# Mutating an antibody Fv against an AraC-family regulator

The binder covers a mostly helical surface of an AraC-family transcriptional regulator from Alphaproteobacteria. An arginine-rich helix lies beside a second helix bearing an exposed tyrosine, which leads into a short glycine-containing loop.

Target sequence: MGTVCEAIYADPADPRGSEAWGAELGMSGRTLARRFEAELGMSFRSWRRRLRLFKAIELLGGGMDVTQTAMELGYGSSSAFIYAFRTDMGCGPQTYMRGRMMSLVTR

Starting Fv: VH: EVQLVESGGGLVQPGGSLRLSCATSGYISDDLSMHWMRQAPGKGLEWVAGIWLFIDLKSYADSVKGRFTISVDKSKNTLYLQMNSLRAEDTAVYYCARREGRVEGDTITQTEVWGQGTLVTVSS VL: DIQMTQSPSSLSASVGDRVTITCRASQDIDKFLNWYQQKPGKAPKLLIYYASYLASGVPSRFSGSGSGTDYTLTISSLQPEDFATYYCQQSETSVWTFGAGTKVEIK

This is the structural model for those sequences.
Amino acid sequence: MGTVCEAIYADPADPRGSEAWGAELGMSGRTLARRFEAELGMSFRSWRRRLRLFKAIELLGGGMDVTQTAMELGYGSSSAFIYAFRTDMGCGPQTYMRGRMMSLVTR
Amino acid sequence: EVQLVESGGGLVQPGGSLRLSCATSGYISDDLSMHWMRQAPGKGLEWVAGIWLFIDLKSYADSVKGRFTISVDKSKNTLYLQMNSLRAEDTAVYYCARREGRVEGDTITQTEVWGQGTLVTVSS
Amino acid sequence: DIQMTQSPSSLSASVGDRVTITCRASQDIDKFLNWYQQKPGKAPKLLIYYASYLASGVPSRFSGSGSGTDYTLTISSLQPEDFATYYCQQSETSVWTFGAGTKVEIK
């Protein structure tokens, strides 16, 4: 599972799911998903979602706009990215970064 | 197929305390947010508190802030609401809810499950 | 907090009618608006999420639209089982708010 994690760290936009990664590593998608959860304590989808969110905060903090950040992370639109971000964080990406950068917590 | 069951409601005097529980048949993962809503008899819905498990963010309605505490015990698959310094206006049916949002490319899917509610009555 | 103003507070309509319920937010909520149906004695049921997405198992006669501050729930052909109270709810921030509700009565 380390190889999969390293590849996704290098390219968070990688679209390969458990089936595609299983084929790359010579195992079924079901077997890969089971081993991934056993080793990392969460599903492949959940882990990639967390990595993408961490990278989003990094890219936005470095000055990348929301639309570019969505594209860099493999979302099909800025709306899809904003939805995913709010779902996990409780507020939108611009609101989150404003509070963090200015040390303001208004939510 | 995930089901939520609230418990711990009942009659309590003003100033008293109650702890509500929300048992879930599904696994509580960090991908979820979980929430308490309430509805006073004959009134509309009010959001009370929420927890976004990914970042352990807890948020409260102004009407309950400082008195209520939301928490999750993943090992027991249970959401809690600790209610202190209860007031008559806290009388309501309390619902728990579980929200999961998924994004695959452009596709946004939200699933949401509510419990059936537990009645809290705050009265002398 | 974001105030949600829902109108009308109640309406009566006949089976087959087109019914429209509106919801206005006190600030831009960027389509983070849900619609719920609640029948007497029952828990609320999600109908629409992210302003316009139909929740699983919800009949296609329900639709949602809007952006910014103004949102609409439409029932294209009212059925007897649509007698209920409808609520809008914003999730733009980590402090959620509901509209006051719209009671729909079947003539």

Numbering is sequential along each chain rather than following an antibody scheme. Binder residues are marked heavy or light. Nothing here comes from the lab: structures and effects alike are computed predictions. Each design is built on, and compared with, the best one so far, called the reference.

## Heavy D30T + light Y50N

Heavy D30 forms a salt bridge with target R50, and light Y50 rests against target Y83. The predicted affinity is severely compromised. No reliable bound structure emerges. Losing the charge pair or the aromatic contact could explain it, but the two cannot be separated here.

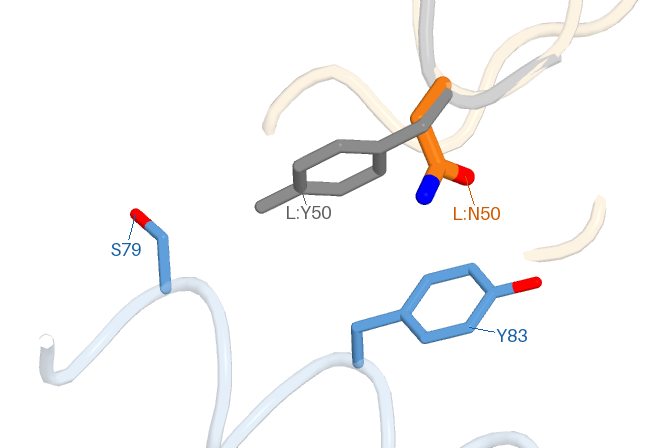
Light Y50N, laid onto the earlier pose near target S79 and Y83, with the old side chain gray, the new one orange and target residues blue. In every panel, a dashed line is a polar contact in that particular model; the text counts only contacts that most of the models share.

## Heavy D31N + heavy I108F

Heavy D31 grazes target S46 and R49, while heavy I108 sits against target A80 and Y83. Introducing the pair is predicted to lower binding. The binder's placement becomes uncertain, so I can only guess that an acid is missed near the arginines, or that phenylalanine crowds the helix.

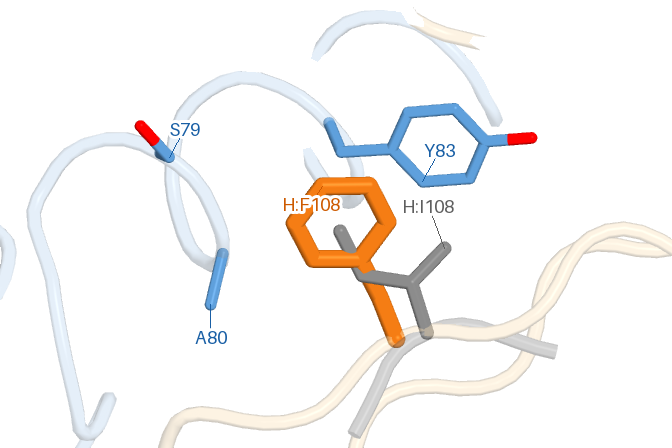
Heavy I108F beside target S79, A80 and Y83.

## Heavy L57V + light F32W

Heavy L57 brushes target M89 and G90, and light F32 lies against target I82, Y83 and R86. For this binder, the combination is expected to hinder binding. There is no trustworthy complex to inspect. Tryptophan may be too bulky, though the shorter valine could also contribute.

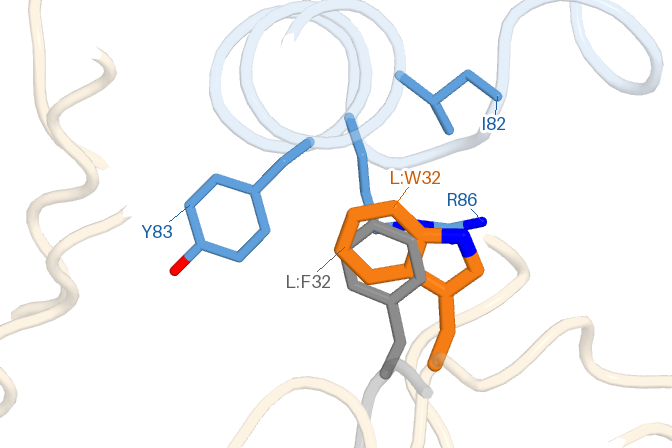
Light F32W beside target I82, Y83 and R86.

## Heavy F54L

Heavy F54, in CDR-H2, contacts target R50, L53 and D88. Carrying leucine there, the binder is predicted to bind less well than the reference. Its docking is too uncertain to interpret, but in this background the ring may supply contact area that the interface cannot spare.

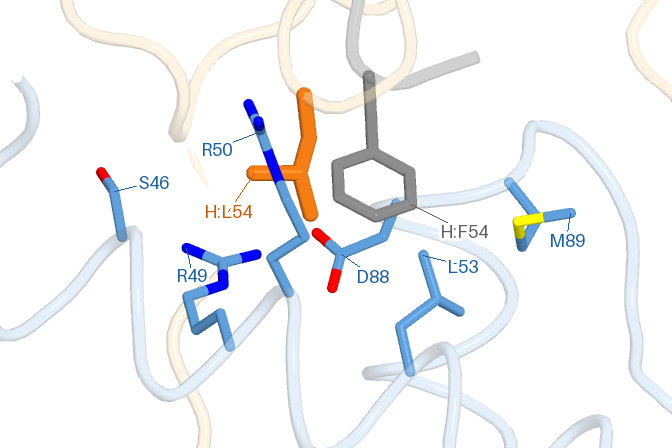
Heavy F54L among target S46, R49, R50, L53, D88 and M89.

## Heavy R102L + heavy V103M

Heavy R102 sits near the like-charged target R45, and heavy V103 nestles among target Y75, A80, Y83 and A84. The computed affinity is compromised, and no dependable binding mode appears. Removing a repulsion sounds helpful, but methionine may overfill the valine's niche, or the arginine may help shape CDR-H3.

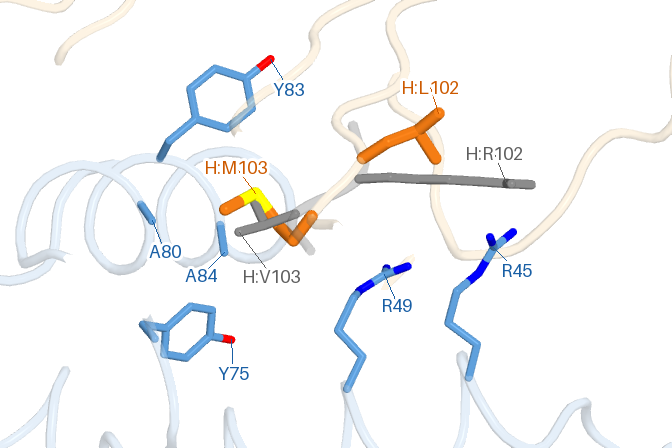
Heavy V103M and R102L near target R45, R49, Y75, A80, Y83 and A84.

## Light D30N + light S94R

Light D30 only skims target I82, and light S94 shares a backbone hydrogen bond with target G90. Introducing these mutations is predicted to raise binding.

Light R94 hydrogen-bonds to the backbone of target M89 and lies against G90, while light N30 faintly contacts target Q94 and T95. Arginine suits the exposed carbonyls at a helix end, making it the likelier contributor, although it is not tested alone. This design becomes the reference.

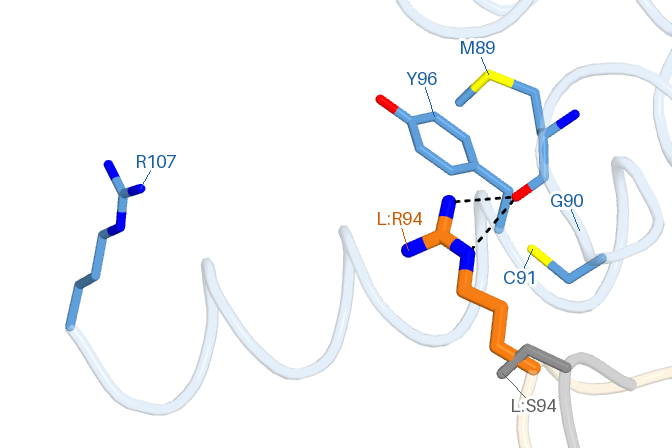
Light S94R near target M89, G90, C91, Y96 and R107.

## Heavy F54L + heavy Q110E

Heavy F54 now touches target R49, R50, L53 and D88, and heavy Q110 hydrogen-bonds to target Y83. For this binder, the pair is predicted to help binding.

Heavy E110 keeps that hydrogen bond and adds a salt bridge with target R86. Heavy L54 gives up target L53, and heavy D30 loses its bridge to target R50. Since F54L alone fared worse earlier, the new charge pair is the more plausible cause, though the background has changed too. Both mutations carry forward.

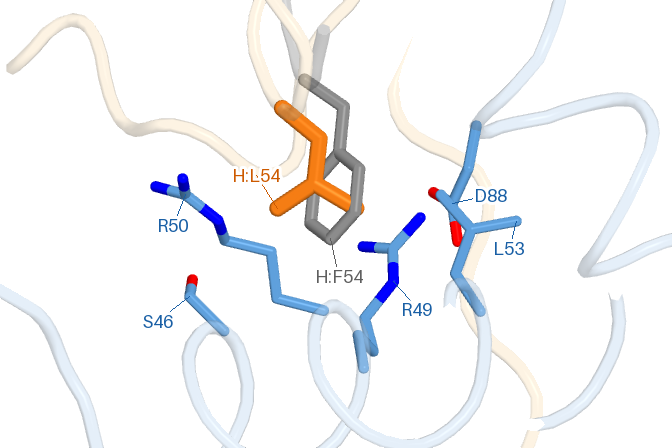
Heavy F54L among target S46, R49, R50, L53 and D88.

## Light T93S

Light T93 makes glancing contact with target G90 and C91. Carrying serine, the binder is essentially unchanged in predicted binding. The same faint contacts remain, and light R94 settles against target C91. The threonine's methyl group apparently does little, and the reference keeps threonine.

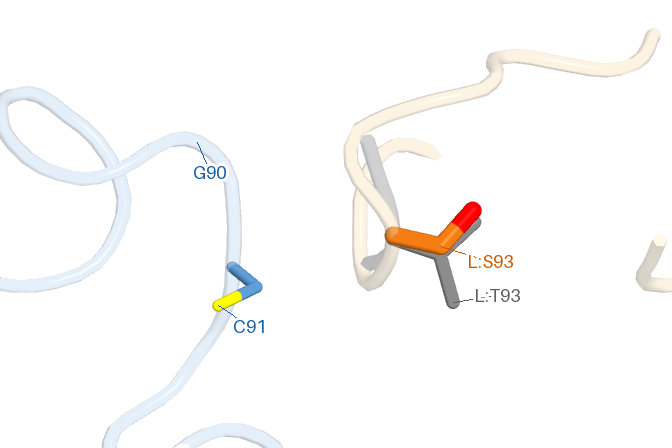
Light T93S beside target G90 and C91.

## Light F32L

Light F32 lies across target I82, Y83 and R86. With leucine, the predicted affinity is improved.

Light L32 keeps target I82 and R86 but releases Y83. Elsewhere, heavy W52 reaches target D88, heavy I55 reaches target L53, and light N30 hydrogen-bonds to target Q94, while light R94 loses its backbone bond to target G90. The smaller side chain probably lets both chains seat better. This single mutation earns the credit and joins the reference.

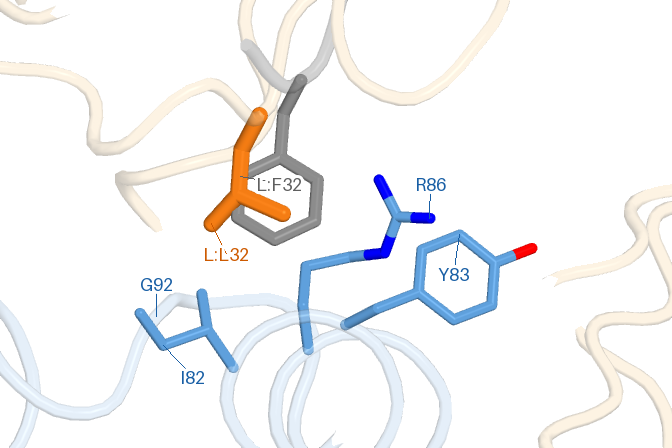
Light F32L near target I82, Y83, R86 and G92.

## Heavy G101A + light Y49S

Heavy G101 lies just within reach of target R49, Y83 and T87, and the framework residue light Y49 grazes target Y83. Introducing both is expected to lower binding.

Heavy A101 presses on target Y83, and light S49 stays peripheral. Heavy E104 gains a salt bridge with target R48, but heavy E110 loses its bridge to target R86 and heavy I108 leaves target A80. Even a methyl group may displace CDR-H3, though the serine could share the blame.

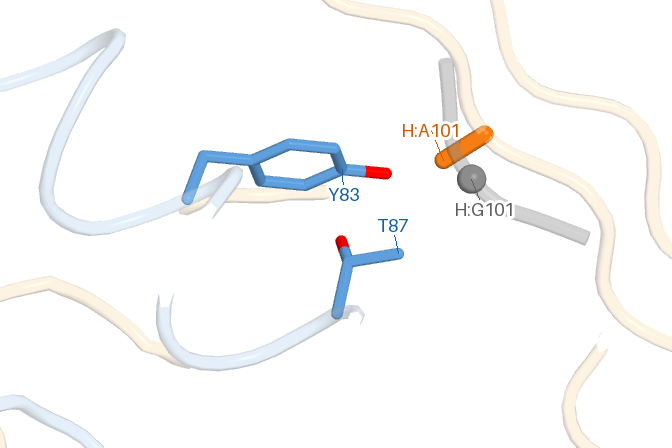
Heavy G101A beside target Y83 and T87.

## Heavy I108P + light E92W

Heavy I108 covers target A80 and Y83. Light E92 makes a backbone hydrogen bond with target G92 and a network of bonds with target T95. For this binder, the mutations are predicted to hinder binding.

Heavy P108 retains only target Y83. Light W92 spreads over target G92, P93 and Q94 but keeps only part of the T95 network, and CDR-H2 loses contacts with target L53, D88 and M89. Either a constrained CDR-H3 or the thinner polar network might be responsible.

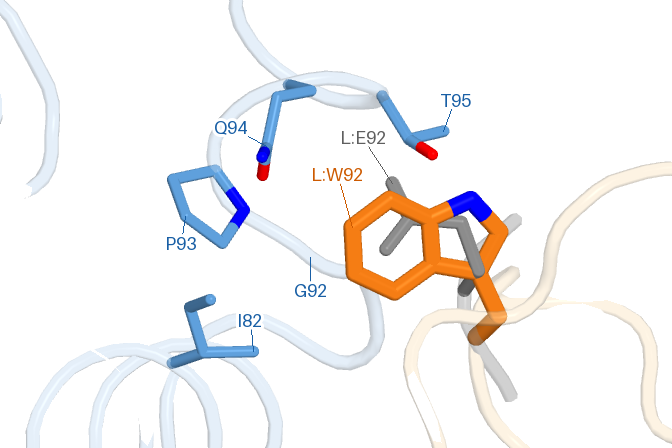
Light E92W near target I82, G92, P93, Q94 and T95.

## Heavy I55S + heavy G101R

Heavy I55 rests on target L53 and F54, while heavy G101 hardly meets the target. Carrying both mutations, the binder is greatly impaired in predicted binding relative to the reference.

Heavy S55 trades hydrophobic contact for a hydrogen bond to the backbone of target D88. Heavy R101 forms a salt bridge with target D88 but approaches the positive R49, and heavy V103 loses target Y83. The new polar bonds seemingly cannot offset the lost packing and the repulsion.

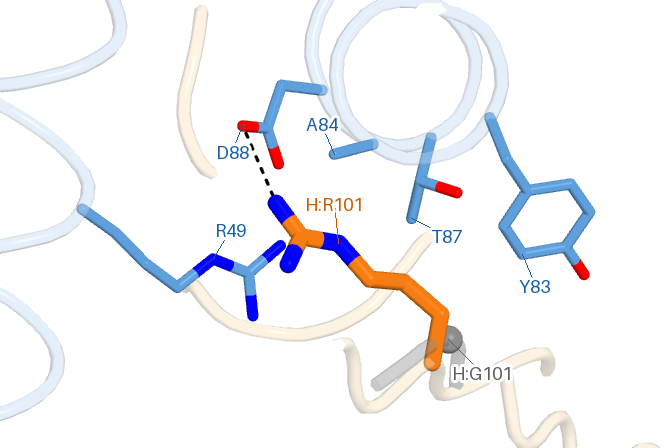
Heavy G101R among target R49, Y83, A84, T87 and D88.

## Heavy L54F + light Y49L

Heavy L54 contacts target S46, R49, R50 and D88, and light Y49 skims target Y83. The predicted affinity is about unaltered.

Heavy F54 regains target L53, light L49 leans on target Y83, and the bridge from heavy D30 to target R50 returns. Meanwhile, heavy D31, W52 and I55 each lose a contact. Gains and losses appear to cancel, so the reference stands.

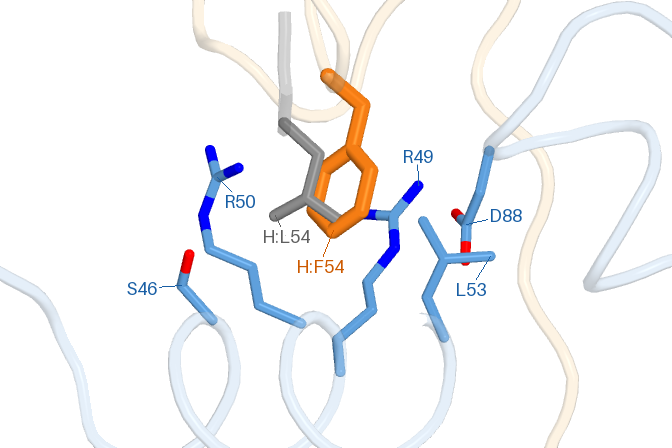
Heavy L54F among target S46, R49, R50, L53 and D88.

## Heavy G101M + heavy I108V

Heavy G101 sits loosely by target R49, Y83 and T87, and heavy I108 touches target A80 and Y83. Introducing this pair is predicted to lower binding sharply.

Heavy V108 preserves both contacts. Heavy M101 pushes against target Y83, A84 and T87, while heavy V103 loses target A80 and heavy I55 loses target L53. I suspect the methionine wedges its neighbors away, although the valine's effect is not isolated.

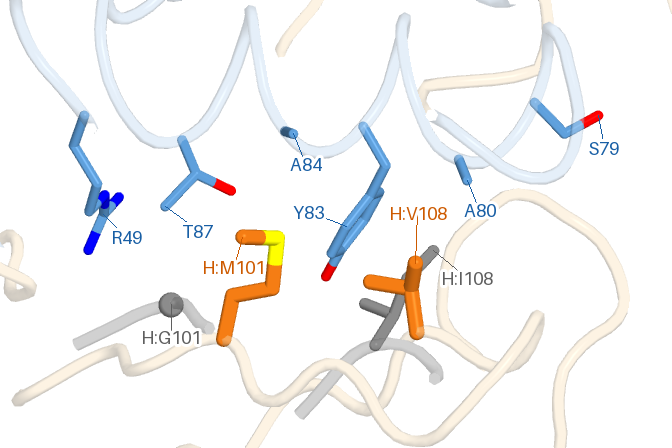
Heavy G101M and I108V near target R49, S79, A80, Y83, A84 and T87.

## Heavy E110Q + light E92Y

Heavy E110 bonds to target Y83 and R86, and light E92 to target G92 and T95. For this binder, the combination is expected to hinder binding severely.

Heavy Q110 keeps the hydrogen bond but loses the salt bridge. Light Y92 lies on target G92 and T95 with a reduced hydrogen-bond network. Removing two acids against a basic target is a plausible cause, with each one's share unknown.

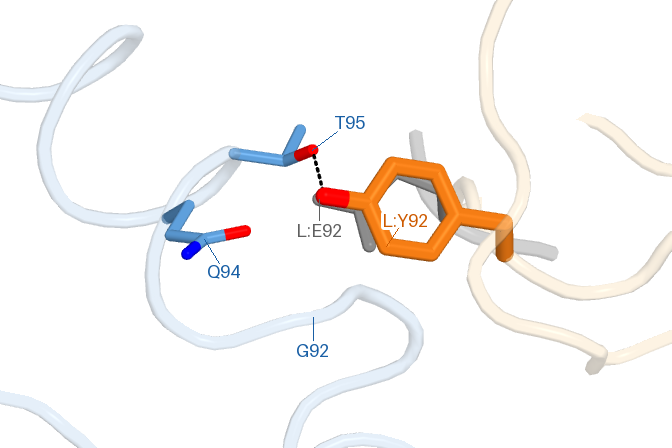
Light E92Y beside target G92, Q94 and T95.

## Light L32Y + light E92R

Light L32 contacts target I82 and R86, while light E92 holds target G92 and T95. Carrying these mutations, the binder is predicted to bind far more weakly than the reference.

Light Y32 reaches target Y83, as phenylalanine did. Light R92 abandons the hydrogen-bond network and merely brushes target R86, G90 and C91, and heavy E110 loses its salt bridge. Renewed aromatic bulk and a positive charge near target R86 may both hurt.

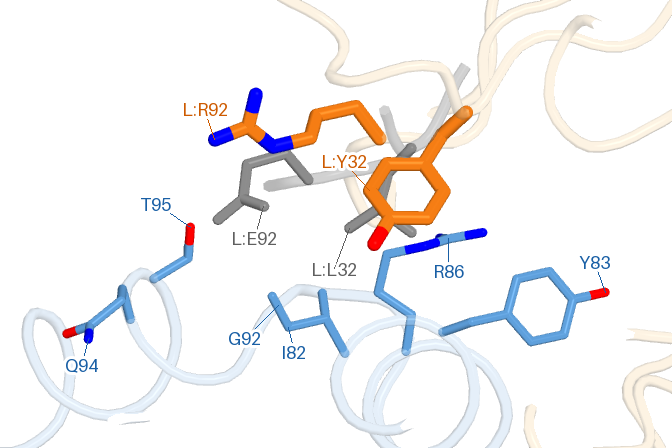
Light E92R and L32Y near target I82, Y83, R86, G92, Q94 and T95.

## Heavy G101Y

Heavy G101 has only marginal contact with target R49, Y83 and T87. With tyrosine, the computed affinity is severely compromised.

Heavy Y101 hydrogen-bonds to target R49 and D88 and presses against Y83, A84 and T87. However, heavy V103 loses target Y83 and A84, and heavy W52 loses target D88. This mutation stands alone, and it agrees with the other substitutions here: glycine probably provides clearance or a backbone shape that CDR-H3 needs.

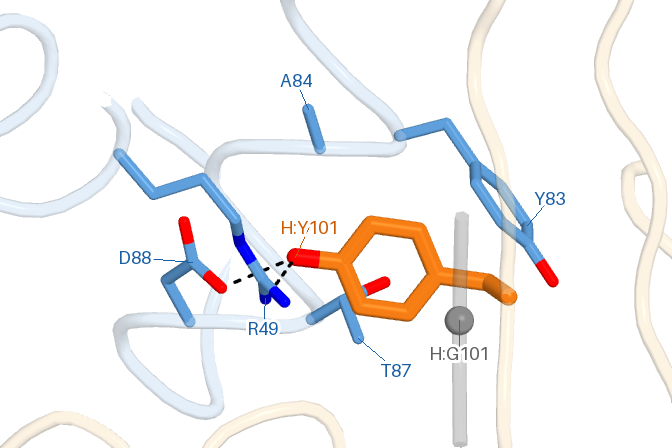
Heavy G101Y among target R49, Y83, A84, T87 and D88.

## What this target wants from a binder

The best design carries heavy F54L + Q110E and light D30N + F32L + S94R. Its interface is confidently modelled, and it is predicted to bind far better than the start.

Final Fv: VH: EVQLVESGGGLVQPGGSLRLSCATSGYISDDLSMHWMRQAPGKGLEWVAGIWLLIDLKSYADSVKGRFTISVDKSKNTLYLQMNSLRAEDTAVYYCARREGRVEGDTITETEVWGQGTLVTVSS VL: DIQMTQSPSSLSASVGDRVTITCRASQDINKLLNWYQQKPGKAPKLLIYYASYLASGVPSRFSGSGSGTDYTLTISSLQPEDFATYYCQQSETRVWTFGAGTKVEIK

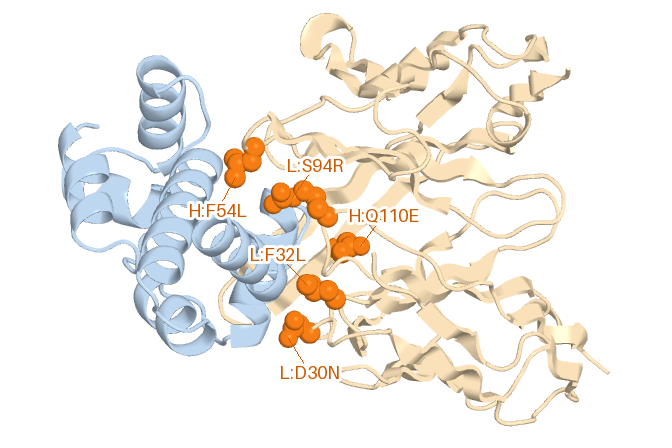
The whole final complex, with the target pale blue, the binder pale orange and side chains that differ from the start as orange spheres.

The predictions favor compact hydrophobic side chains around the target's Y83 helix: heavy V103 and I108 over target A80 and Y83, and light L32 against target I82 and R86. Light Y50 adds aromatic contact with target Y83. On the neighboring helix, heavy I55 covers target L53 and F54, while heavy position 54 can take leucine or phenylalanine, depending on background.

They also favor acids facing the target's arginines, with heavy E110 at R86 and heavy D31 at R45 and R49. Around the target's 89–95 stretch, they favor hydrogen-bonding residues such as light E92, R94 and N30. Most of these preferences rest on paired mutations, so treat them as tentative.

The clearest things to avoid are a side chain at heavy 101 and an aromatic ring at light 32, with replacement of light E92 also suspect. A mutation can add contacts of its own and still lower predicted binding, so check what its neighbors lose.